# Nanobody mutations against a bacterial HTH hxlR-type domain-containing protein

Target, a bacterial HTH hxlR-type domain-containing protein: MAGNKFQTQDMMARCVPMTSVQAVLGGKWKILILWYIAFYKVQRFGQLMRRLDGITQSSLTKQLRELEQDGFLHREIYKEIPPKVEYSLTELGQSFTPILNQMMIWSEAHLCPPDYINPFGEDRTLPE

Starting nanobody, numbered sequentially along the chain: EVQLVESGGGLVQAGGSLRLSCVASGISITNNLLAWYRQPPGNERDWVATIYLDDTKYADSVKGRFTVSRDNAKNTLYLQMNSLEPEDTATYYCWDVTVEIWGQGTLVTVSS

Predicted starting complex, target first:
């Protein structure tokens, strides 16, 4: 239950819903990390490094650890040969995908130039 | 900024022992999947051992002779190599699988 911080007695006494969202998903990278993992289903560290232009290895390590601790990501350890580590969304993380879809659609409409062509084409939305 | 640096390699006679160290900087290794690989001269890198928390696995060729361990306070991964044989001659690399960073390697030469 590491990702259930919002049910501590202190959080229950002081919960402000939008402050809570900012605390767990705020910053430059976390929403984008969730998007890529939701879109591609499973990602390794190196794949995220290549997608997140400008992120450092230490920053990505921190972001992934926090998202895992907050219950959005599952980290799967494969000790087989060759060993690997994969990230996927938890049930909580998957519950956020409709909101990620609305953010993408809104951004296309309002933050992109009028002649923008989404490189993901018609498959640009996350499955529900 | 994130680095793994191996040390402890050298020349040793068959039957001898060496302890390799891999010091990490820029990240903590405590919750990471870590591995040792080796590359014999003229060959591909071969898996040697893996450690995650207290769980370890070894290649059949080194079981009973090699022991992987770590010291979280020193942020260091170790490989204790006993009963060394000439076929153990290789450059040994540590690999942090979680963040996908290799060390630069340390050469181990086992003479007959």
């Amino acid at each position: 239950m590491a990702g259930n911080k919002f049910q501590t007695q202190d959080m229950m006494a002081r919960c402000v819903p939008m402050t809570s969202v900012q605390a767990v998903l705020g910053g430059k990278w976390k929403i984008l990390i969730l998007w890529y993992i939701a879109f591609y289903k499973v990602q390794r560290f190196g794949q995220l490094m290549r997608r997140l232009d400008g992120i450092t290895q230490s920053s990505l390590t921190k972001q992934l650890r926090e998202l895992e601790q907050d219950g959005f990501l599952h980290r799967e350890i494969y000790k087989e040969i060759p060993p690997k580590v994969e990230y996927s969304l938890t049930e909580l993380g998957q519950s956020f995908t409709p909101i990620l879809n609305q953010m993408m659609i809104w951004s296309e409409a309002h933050l992109c130039p009028p002649d923008y062509i989404n490189p993901f084409g018609e498959d640009r939305t996350l499955p529900e | 900024e994130v680095q793994l640096v191996e040390s402890g390699g050298g020349l040793v006679q068959a039957g001898g022992s060496l302890r390799l160290s891999c010091v990490a900087s820029g990240i903590s290794i405590t919750n990471n999947l870590l591995a040792w690989y080796r590359q014999p001269p003229g060959n591909e890198r071969d898996w040697v051992a893996t450690i995650y928390l207290d769980d370890t696995k070894y290649a059949d060729s080194v079981k009973g002779r090699f022991t992987v361990s770590r010291d979280n306070a020193k942020n260091t991964l170790y490989l204790q190599m006993n009963s060394l044989e000439p076929e153990d001659t290789a450059t040994y690399y540590c690999w942090d699988v979680t963040v996908e960073i290799w060390g630069q390697g340390t050469l181990v030469t086992v003479s007959s």

All structures and binding outcomes here are computed predictions, and none has been tested by experiment.

## Trial 1: threonine 98 to leucine

Mutating threonine 98 to leucine in CDR3 is predicted to diminish binding sharply, so the starting design remains the incumbent. Thr98 only grazes target Phe45, Arg75, Val85 and Tyr87, yet the mutant cannot be placed reliably. Leucine may be too large for the space between them.

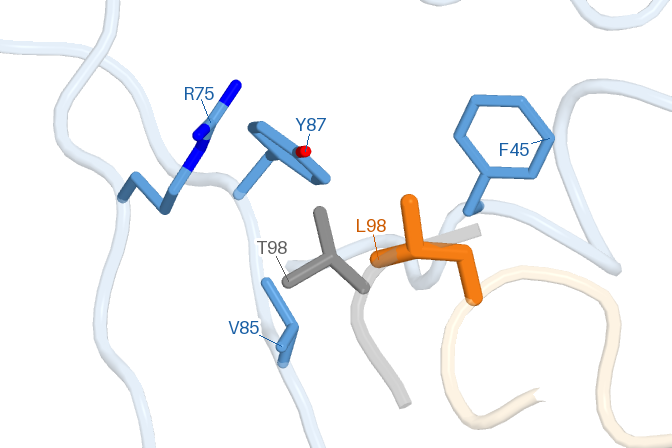
Threonine 98 to leucine, with the old side chain gray, the new one orange, and target Phe45, Arg75, Val85 and Tyr87 blue. Only one of the repeated predictions is pictured each time, with dashes for its possible hydrogen bonds; a bond that most other predictions lack is treated as absent in the text.

## Trial 2: leucine 33 to glycine and aspartate 55 to glutamate

Leucine 33 to glycine in CDR1, combined with aspartate 55 to glutamate in CDR2, scores far below the incumbent. Leu33 rests against target Ile77, Pro83 and Val85, and Asp55 forms a salt bridge with target Lys79. The mutant has no dependable binding mode. Glycine plausibly leaves a hydrophobic gap, but the effects of the mutations cannot be separated.

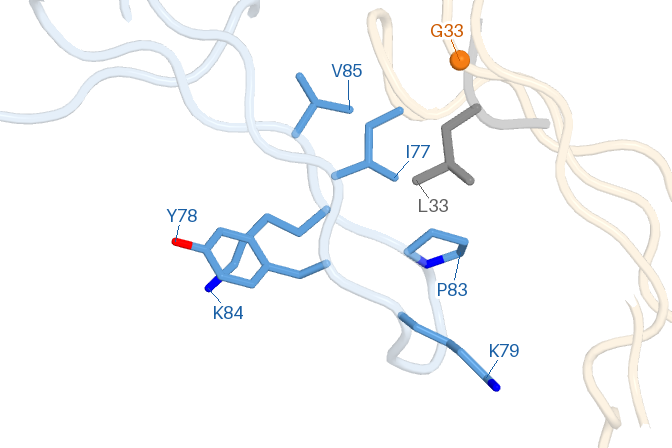
Leucine 33 to glycine, with target residues including Ile77, Pro83 and Val85.

## Trial 3: valine 97 to methionine

In CDR3, valine 97 to methionine is predicted to be strongly deleterious. Val97 lies against target Pro83 and Lys84, where a loop joins a strand. With methionine the complex becomes uncertain, suggesting that a longer side chain fits poorly here.

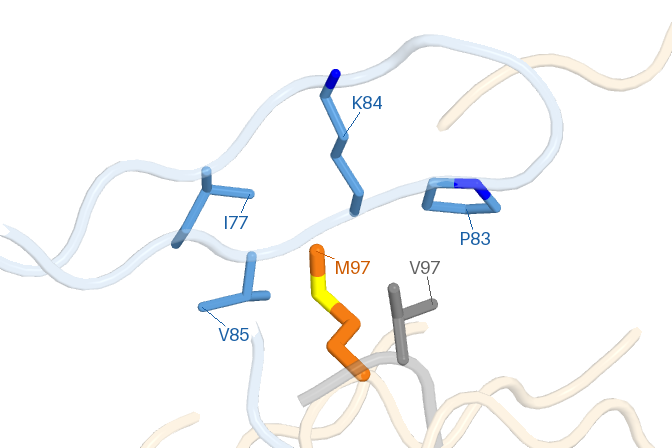
Valine 97 to methionine, with target Ile77, Pro83, Lys84 and Val85.

## Trial 4: tyrosine 52 to aspartate

The CDR2 mutation tyrosine 52 to aspartate scores far below the incumbent. Tyr52 hydrogen-bonds to target Arg75 and leans on Ile77 and Lys79, whereas the mutant's placement is unresolved. Although its charge complements these basic target residues, aspartate probably lacks the reach and surface of the ring.

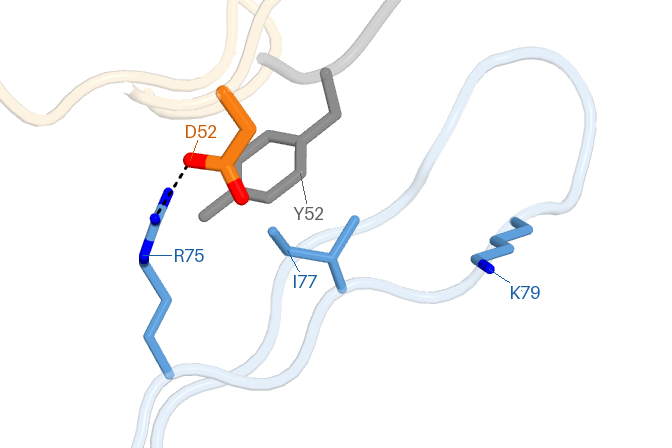
Tyrosine 52 to aspartate, with target Arg75, Ile77 and Lys79.

## Trial 5: aspartate 55 to tyrosine

Changing aspartate 55 to tyrosine in CDR2 is predicted to be about neutral, and the incumbent is retained. Tyr55 still contacts target Lys79, but the salt bridge disappears, as does binder Tyr52's contact with that lysine. An aromatic ring against the lysine side chain may offset these losses.

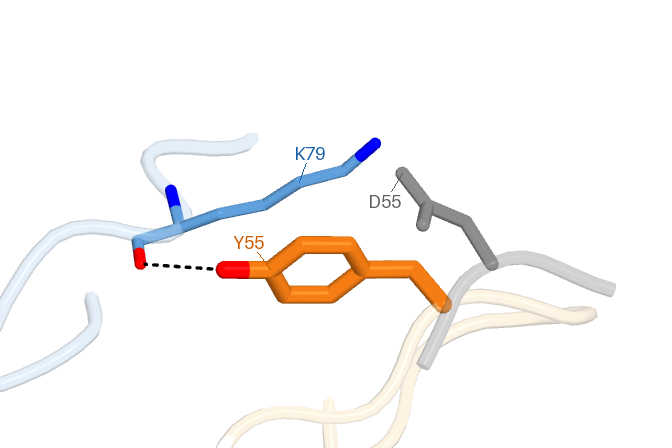
Aspartate 55 to tyrosine, with target Lys79.

## Trial 6: isoleucine 27 to leucine and alanine 35 to leucine

Together, the CDR1 mutations isoleucine 27 to leucine and alanine 35 to leucine are predicted to diminish binding greatly. Ile27 sits against Thr61 on a target helix, and Ala35 just brushes target Pro83. No reliable complex emerges for the mutant. Crowding at position 35, altered branching at 27, or both could be responsible.

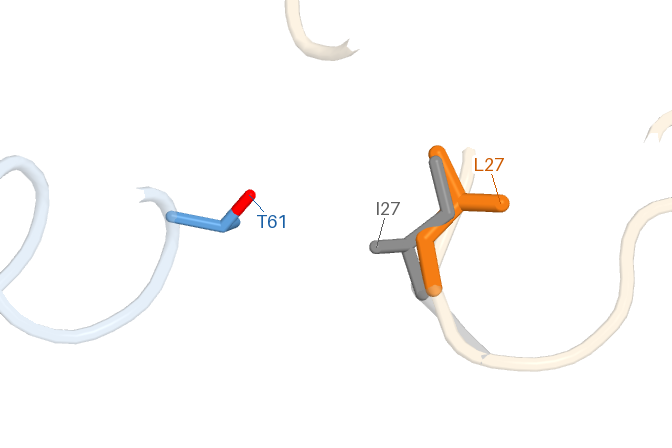
Isoleucine 27 to leucine, overlaid on the earlier design's pose, with target Thr61.

## Trial 7: threonine 98 to valine

With threonine 98 to valine in CDR3, the design scores far below the incumbent. Threonine's faint contacts with target Phe45, Arg75, Val85 and Tyr87 do not explain why the mutant loses a well-defined placement. Valine is nearly the same shape, so the hydroxyl may matter, perhaps for the conformation of the loop.

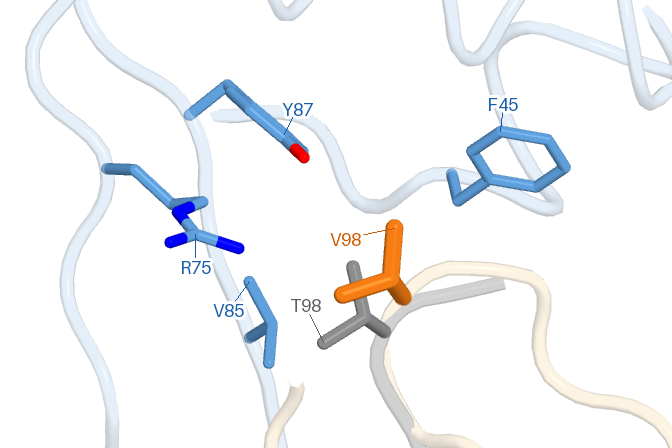
Threonine 98 to valine, overlaid on the earlier design's pose, with target Phe45, Arg75, Val85 and Tyr87.

## Trial 8: asparagine 32 to aspartate

In CDR1, asparagine 32 to aspartate is predicted to boost binding, and the mutant becomes the incumbent. Asn32 makes only marginal contact with target Arg75, whereas Asp32 forms a salt bridge with Arg65 on a target helix. The gain probably comes from adding a complementary charge with almost no change in size.

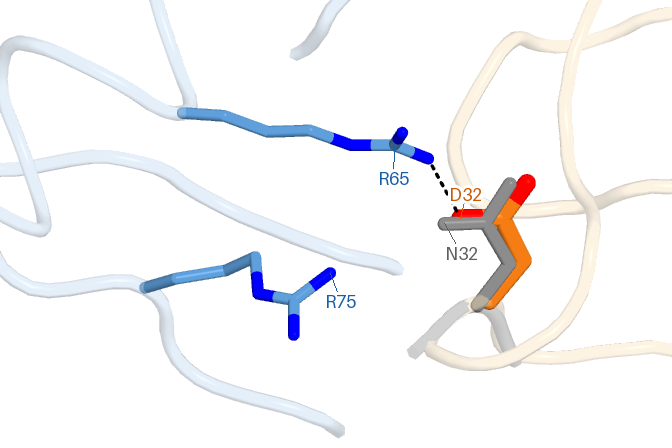
Asparagine 32 to aspartate, with target Arg65 and Arg75.

## Trial 9: tyrosine 52 to tryptophan

Mutating tyrosine 52 to tryptophan in CDR2 is predicted to be highly deleterious. Trp52 keeps the contacts with target Ile77 and Lys79 but lacks the hydrogen bond to Arg75, and binder Trp95 loses contact with target Pro83. The bulkier ring may disturb the surrounding fit.

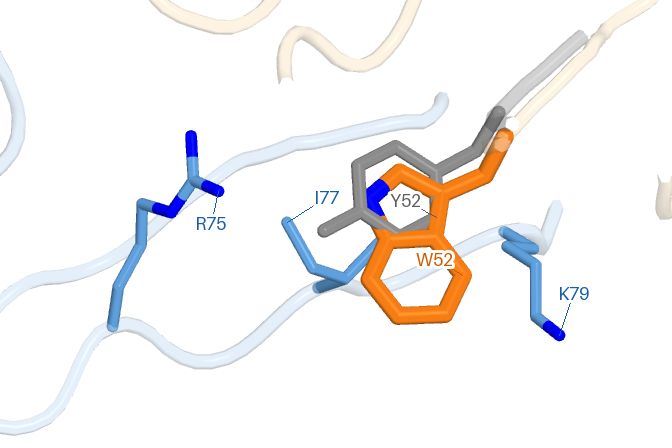
Tyrosine 52 to tryptophan, with target Arg75, Ile77 and Lys79.

## Trial 10: tyrosine 52 to glutamine

At the same position, tyrosine 52 to glutamine scores far below the incumbent. The mutant yields no trustworthy complex. Glutamine could in principle hydrogen-bond to target Arg75, but its flexible, polar side chain is probably a poor substitute for a flat ring against target Ile77.

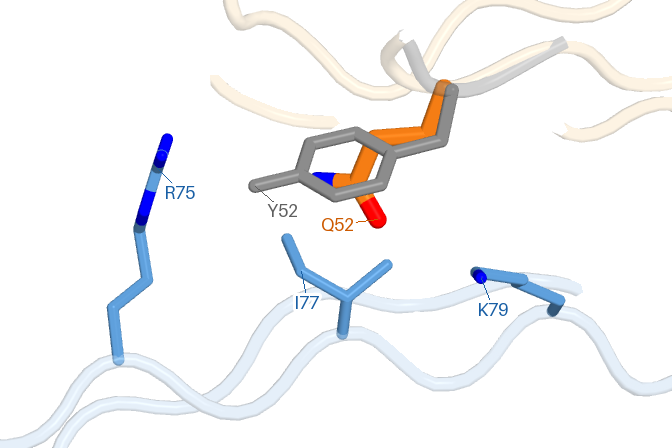
Tyrosine 52 to glutamine, overlaid on the earlier design's pose, with target Arg75, Ile77 and Lys79.

## Trial 11: leucine 33 to tyrosine

The CDR1 mutation leucine 33 to tyrosine is predicted to be beneficial and joins Asp32 in the incumbent. Tyr33 preserves the contacts with target Ile77, Pro83 and Val85, extends to Tyr78 and Lys79, and hydrogen-bonds to the Tyr78 backbone. Its ring seems to cover the hydrophobic patch while its hydroxyl reaches the strand's main chain.

Elsewhere, binder Lys57 gains a hydrogen bond to the backbone of target Lys79. Binder Tyr52 loses its bond to target Arg75, and binder Trp95 its contact with target Pro83. These same losses are therefore unlikely to explain trial 9 by themselves.

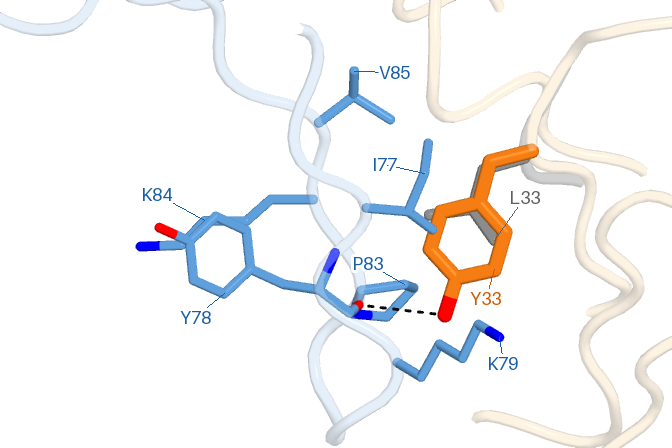
Leucine 33 to tyrosine, with target Ile77, Tyr78, Lys79, Pro83, Lys84 and Val85.

## Trial 12: asparagine 31 to isoleucine and glutamate 100 to valine

Pairing asparagine 31 to isoleucine in CDR1 with glutamate 100 to valine in CDR3 is predicted to diminish binding severely. Asn31 hydrogen-bonds through its backbone to target Arg75. Glu100 lies along target Arg44 and Phe45, forming a salt bridge with Arg44 and a hydrogen bond to the Gly46 backbone. The mutant's position is uncertain. Valine's side chain can make neither polar interaction, which is a plausible cause, though Ile31 may contribute.

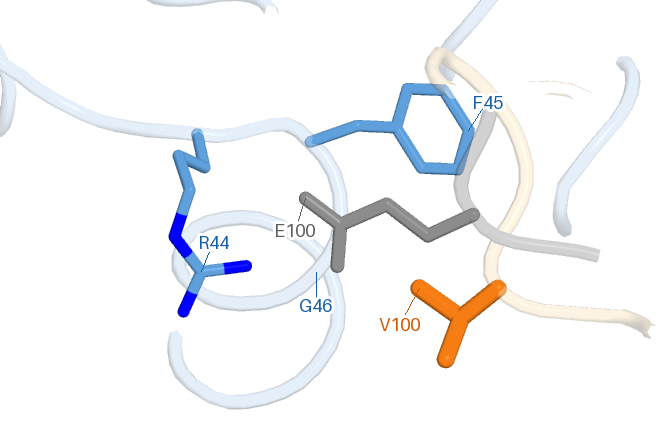
Glutamate 100 to valine, overlaid on the earlier design's pose, with target Arg44, Phe45 and Gly46.

## Trial 13: asparagine 31 to aspartate and valine 99 to isoleucine

Asparagine 31 to aspartate in CDR1, combined with valine 99 to isoleucine in CDR3, scores above the incumbent, and both mutations are carried forward. Asp31 keeps the backbone hydrogen bond to target Arg75, Ile99 stays against target Phe45, and binder Ile27 gains contact with target Ser58. Negative charge near the arginine or more hydrophobic surface against the phenylalanine could help, but neither mutation is tested alone.

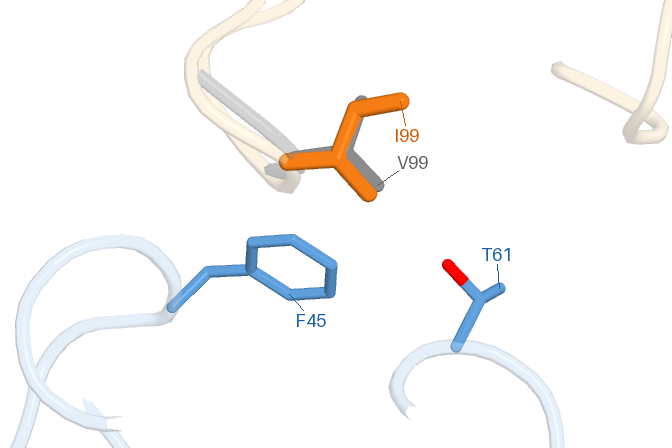
Valine 99 to isoleucine, with target Phe45 and Thr61.

## Trial 14: valine 97 to leucine

Changing valine 97 to leucine in CDR3 is predicted to be strongly deleterious. Valine's fit against target Pro83 and Lys84 gives way to an ill-defined complex. Together with the methionine result, this suggests that the site needs a compact, perhaps beta-branched, side chain.

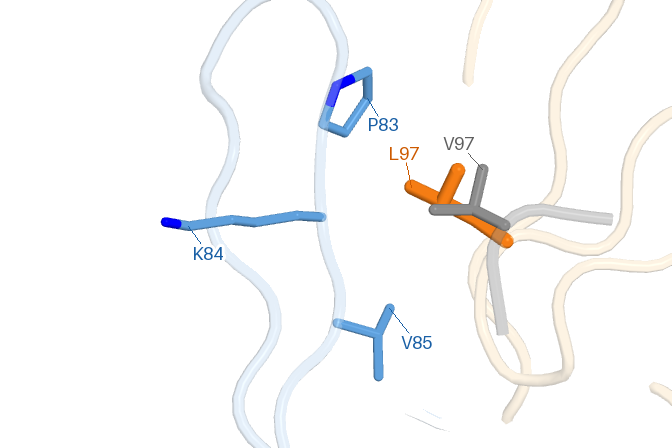
Valine 97 to leucine, with target Pro83, Lys84 and Val85.

## Trial 15: aspartate 55 to leucine

With aspartate 55 to leucine in CDR2, the design scores far below the incumbent. Leu55 loses the salt bridge and scarcely reaches target Lys79, and binder Tyr33 also loses contact with that lysine. Tyrosine at position 55 is about neutral in the starting design, so sustained contact with Lys79 may matter more than charge itself, although the backgrounds differ.

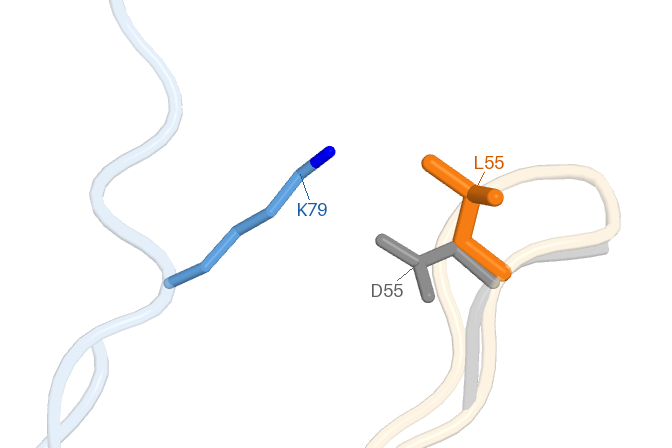
Aspartate 55 to leucine, with target Lys79.

## Trial 16: threonine 98 to serine

In CDR3, threonine 98 to serine is predicted to diminish binding. In this incumbent Thr98 sits against target Val85, but Ser98 only skims it, along with Phe45, Arg75 and Tyr87. Binder Val97 picks up contact with Val85, apparently without compensating. The penalty is smaller than for leucine or valine in the starting design, consistent with roles for both threonine's hydroxyl and its methyl group.

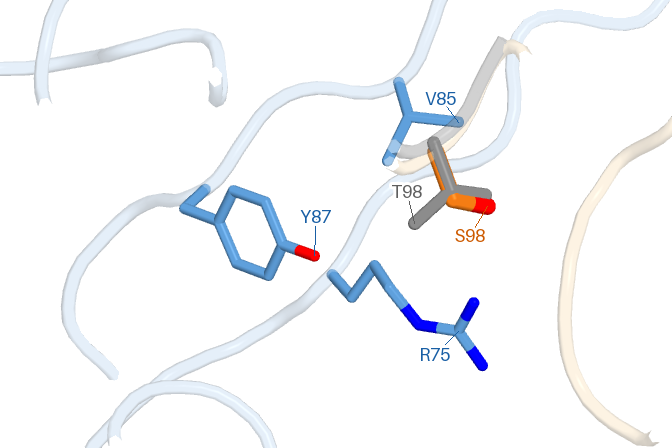
Threonine 98 to serine, with target Arg75, Val85 and Tyr87.

## Trial 17: aspartate 31 to serine and aspartate 32 to isoleucine

The CDR1 mutations aspartate 31 to serine and aspartate 32 to isoleucine together score far below the incumbent. Asp31 bonds through its backbone to target Arg75 and Asp32 pairs with target Arg65, while the mutant has no reliable orientation. Removing negative charge beside these arginines is a likely cause, though each mutation's share is unknown.

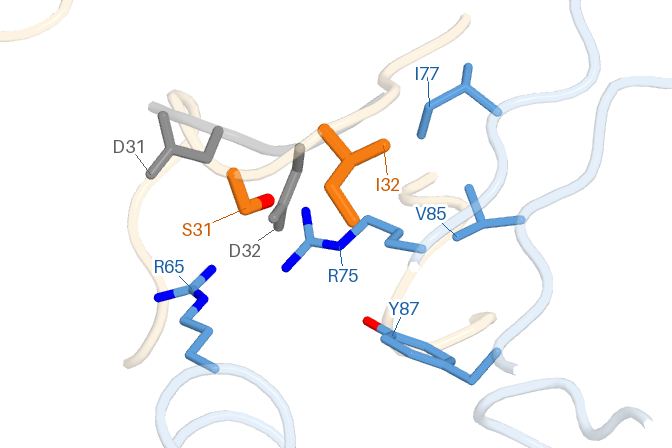
Aspartate 31 to serine and aspartate 32 to isoleucine, overlaid on the earlier design's pose, with target residues including Arg65 and Arg75.

## Final design

The best design carries Asp31, Asp32, Tyr33 and Ile99. It scores far above the starting nanobody, and its interface is predicted with confidence.

Final sequence: EVQLVESGGGLVQAGGSLRLSCVASGISITDDYLAWYRQPPGNERDWVATIYLDDTKYADSVKGRFTVSRDNAKNTLYLQMNSLEPEDTATYYCWDVTIEIWGQGTLVTVSS

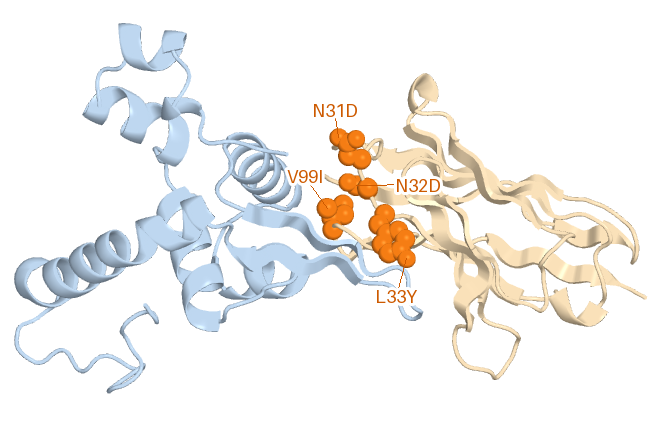
The final complex, with the target pale blue, the binder pale orange, and side chains that differ from the start as orange spheres.

## What the predictions favor

The predictions favor a binder that covers the hydrophobic patch formed by target Ile77, Pro83 and Val85 with closely fitting side chains. On the binder, these are Tyr33, which also bonds to the target backbone, Tyr52, a compact Val97, and Thr98 with both its hydroxyl and methyl groups. A branched hydrophobic residue at binder position 99 meets target Phe45.

Around this core, the predictions favor acidic residues facing basic ones: binder Asp32 with target Arg65, Asp55 with Lys79, and Glu100 with Arg44. The evidence for binder Glu100, Asp31 and Ile99 comes only from paired mutations.

The changes to avoid in the binder, on these predictions, are longer side chains at 97, replacement of Tyr52 or Thr98 even by close analogues, and aliphatic residues in place of the salt-bridging acids.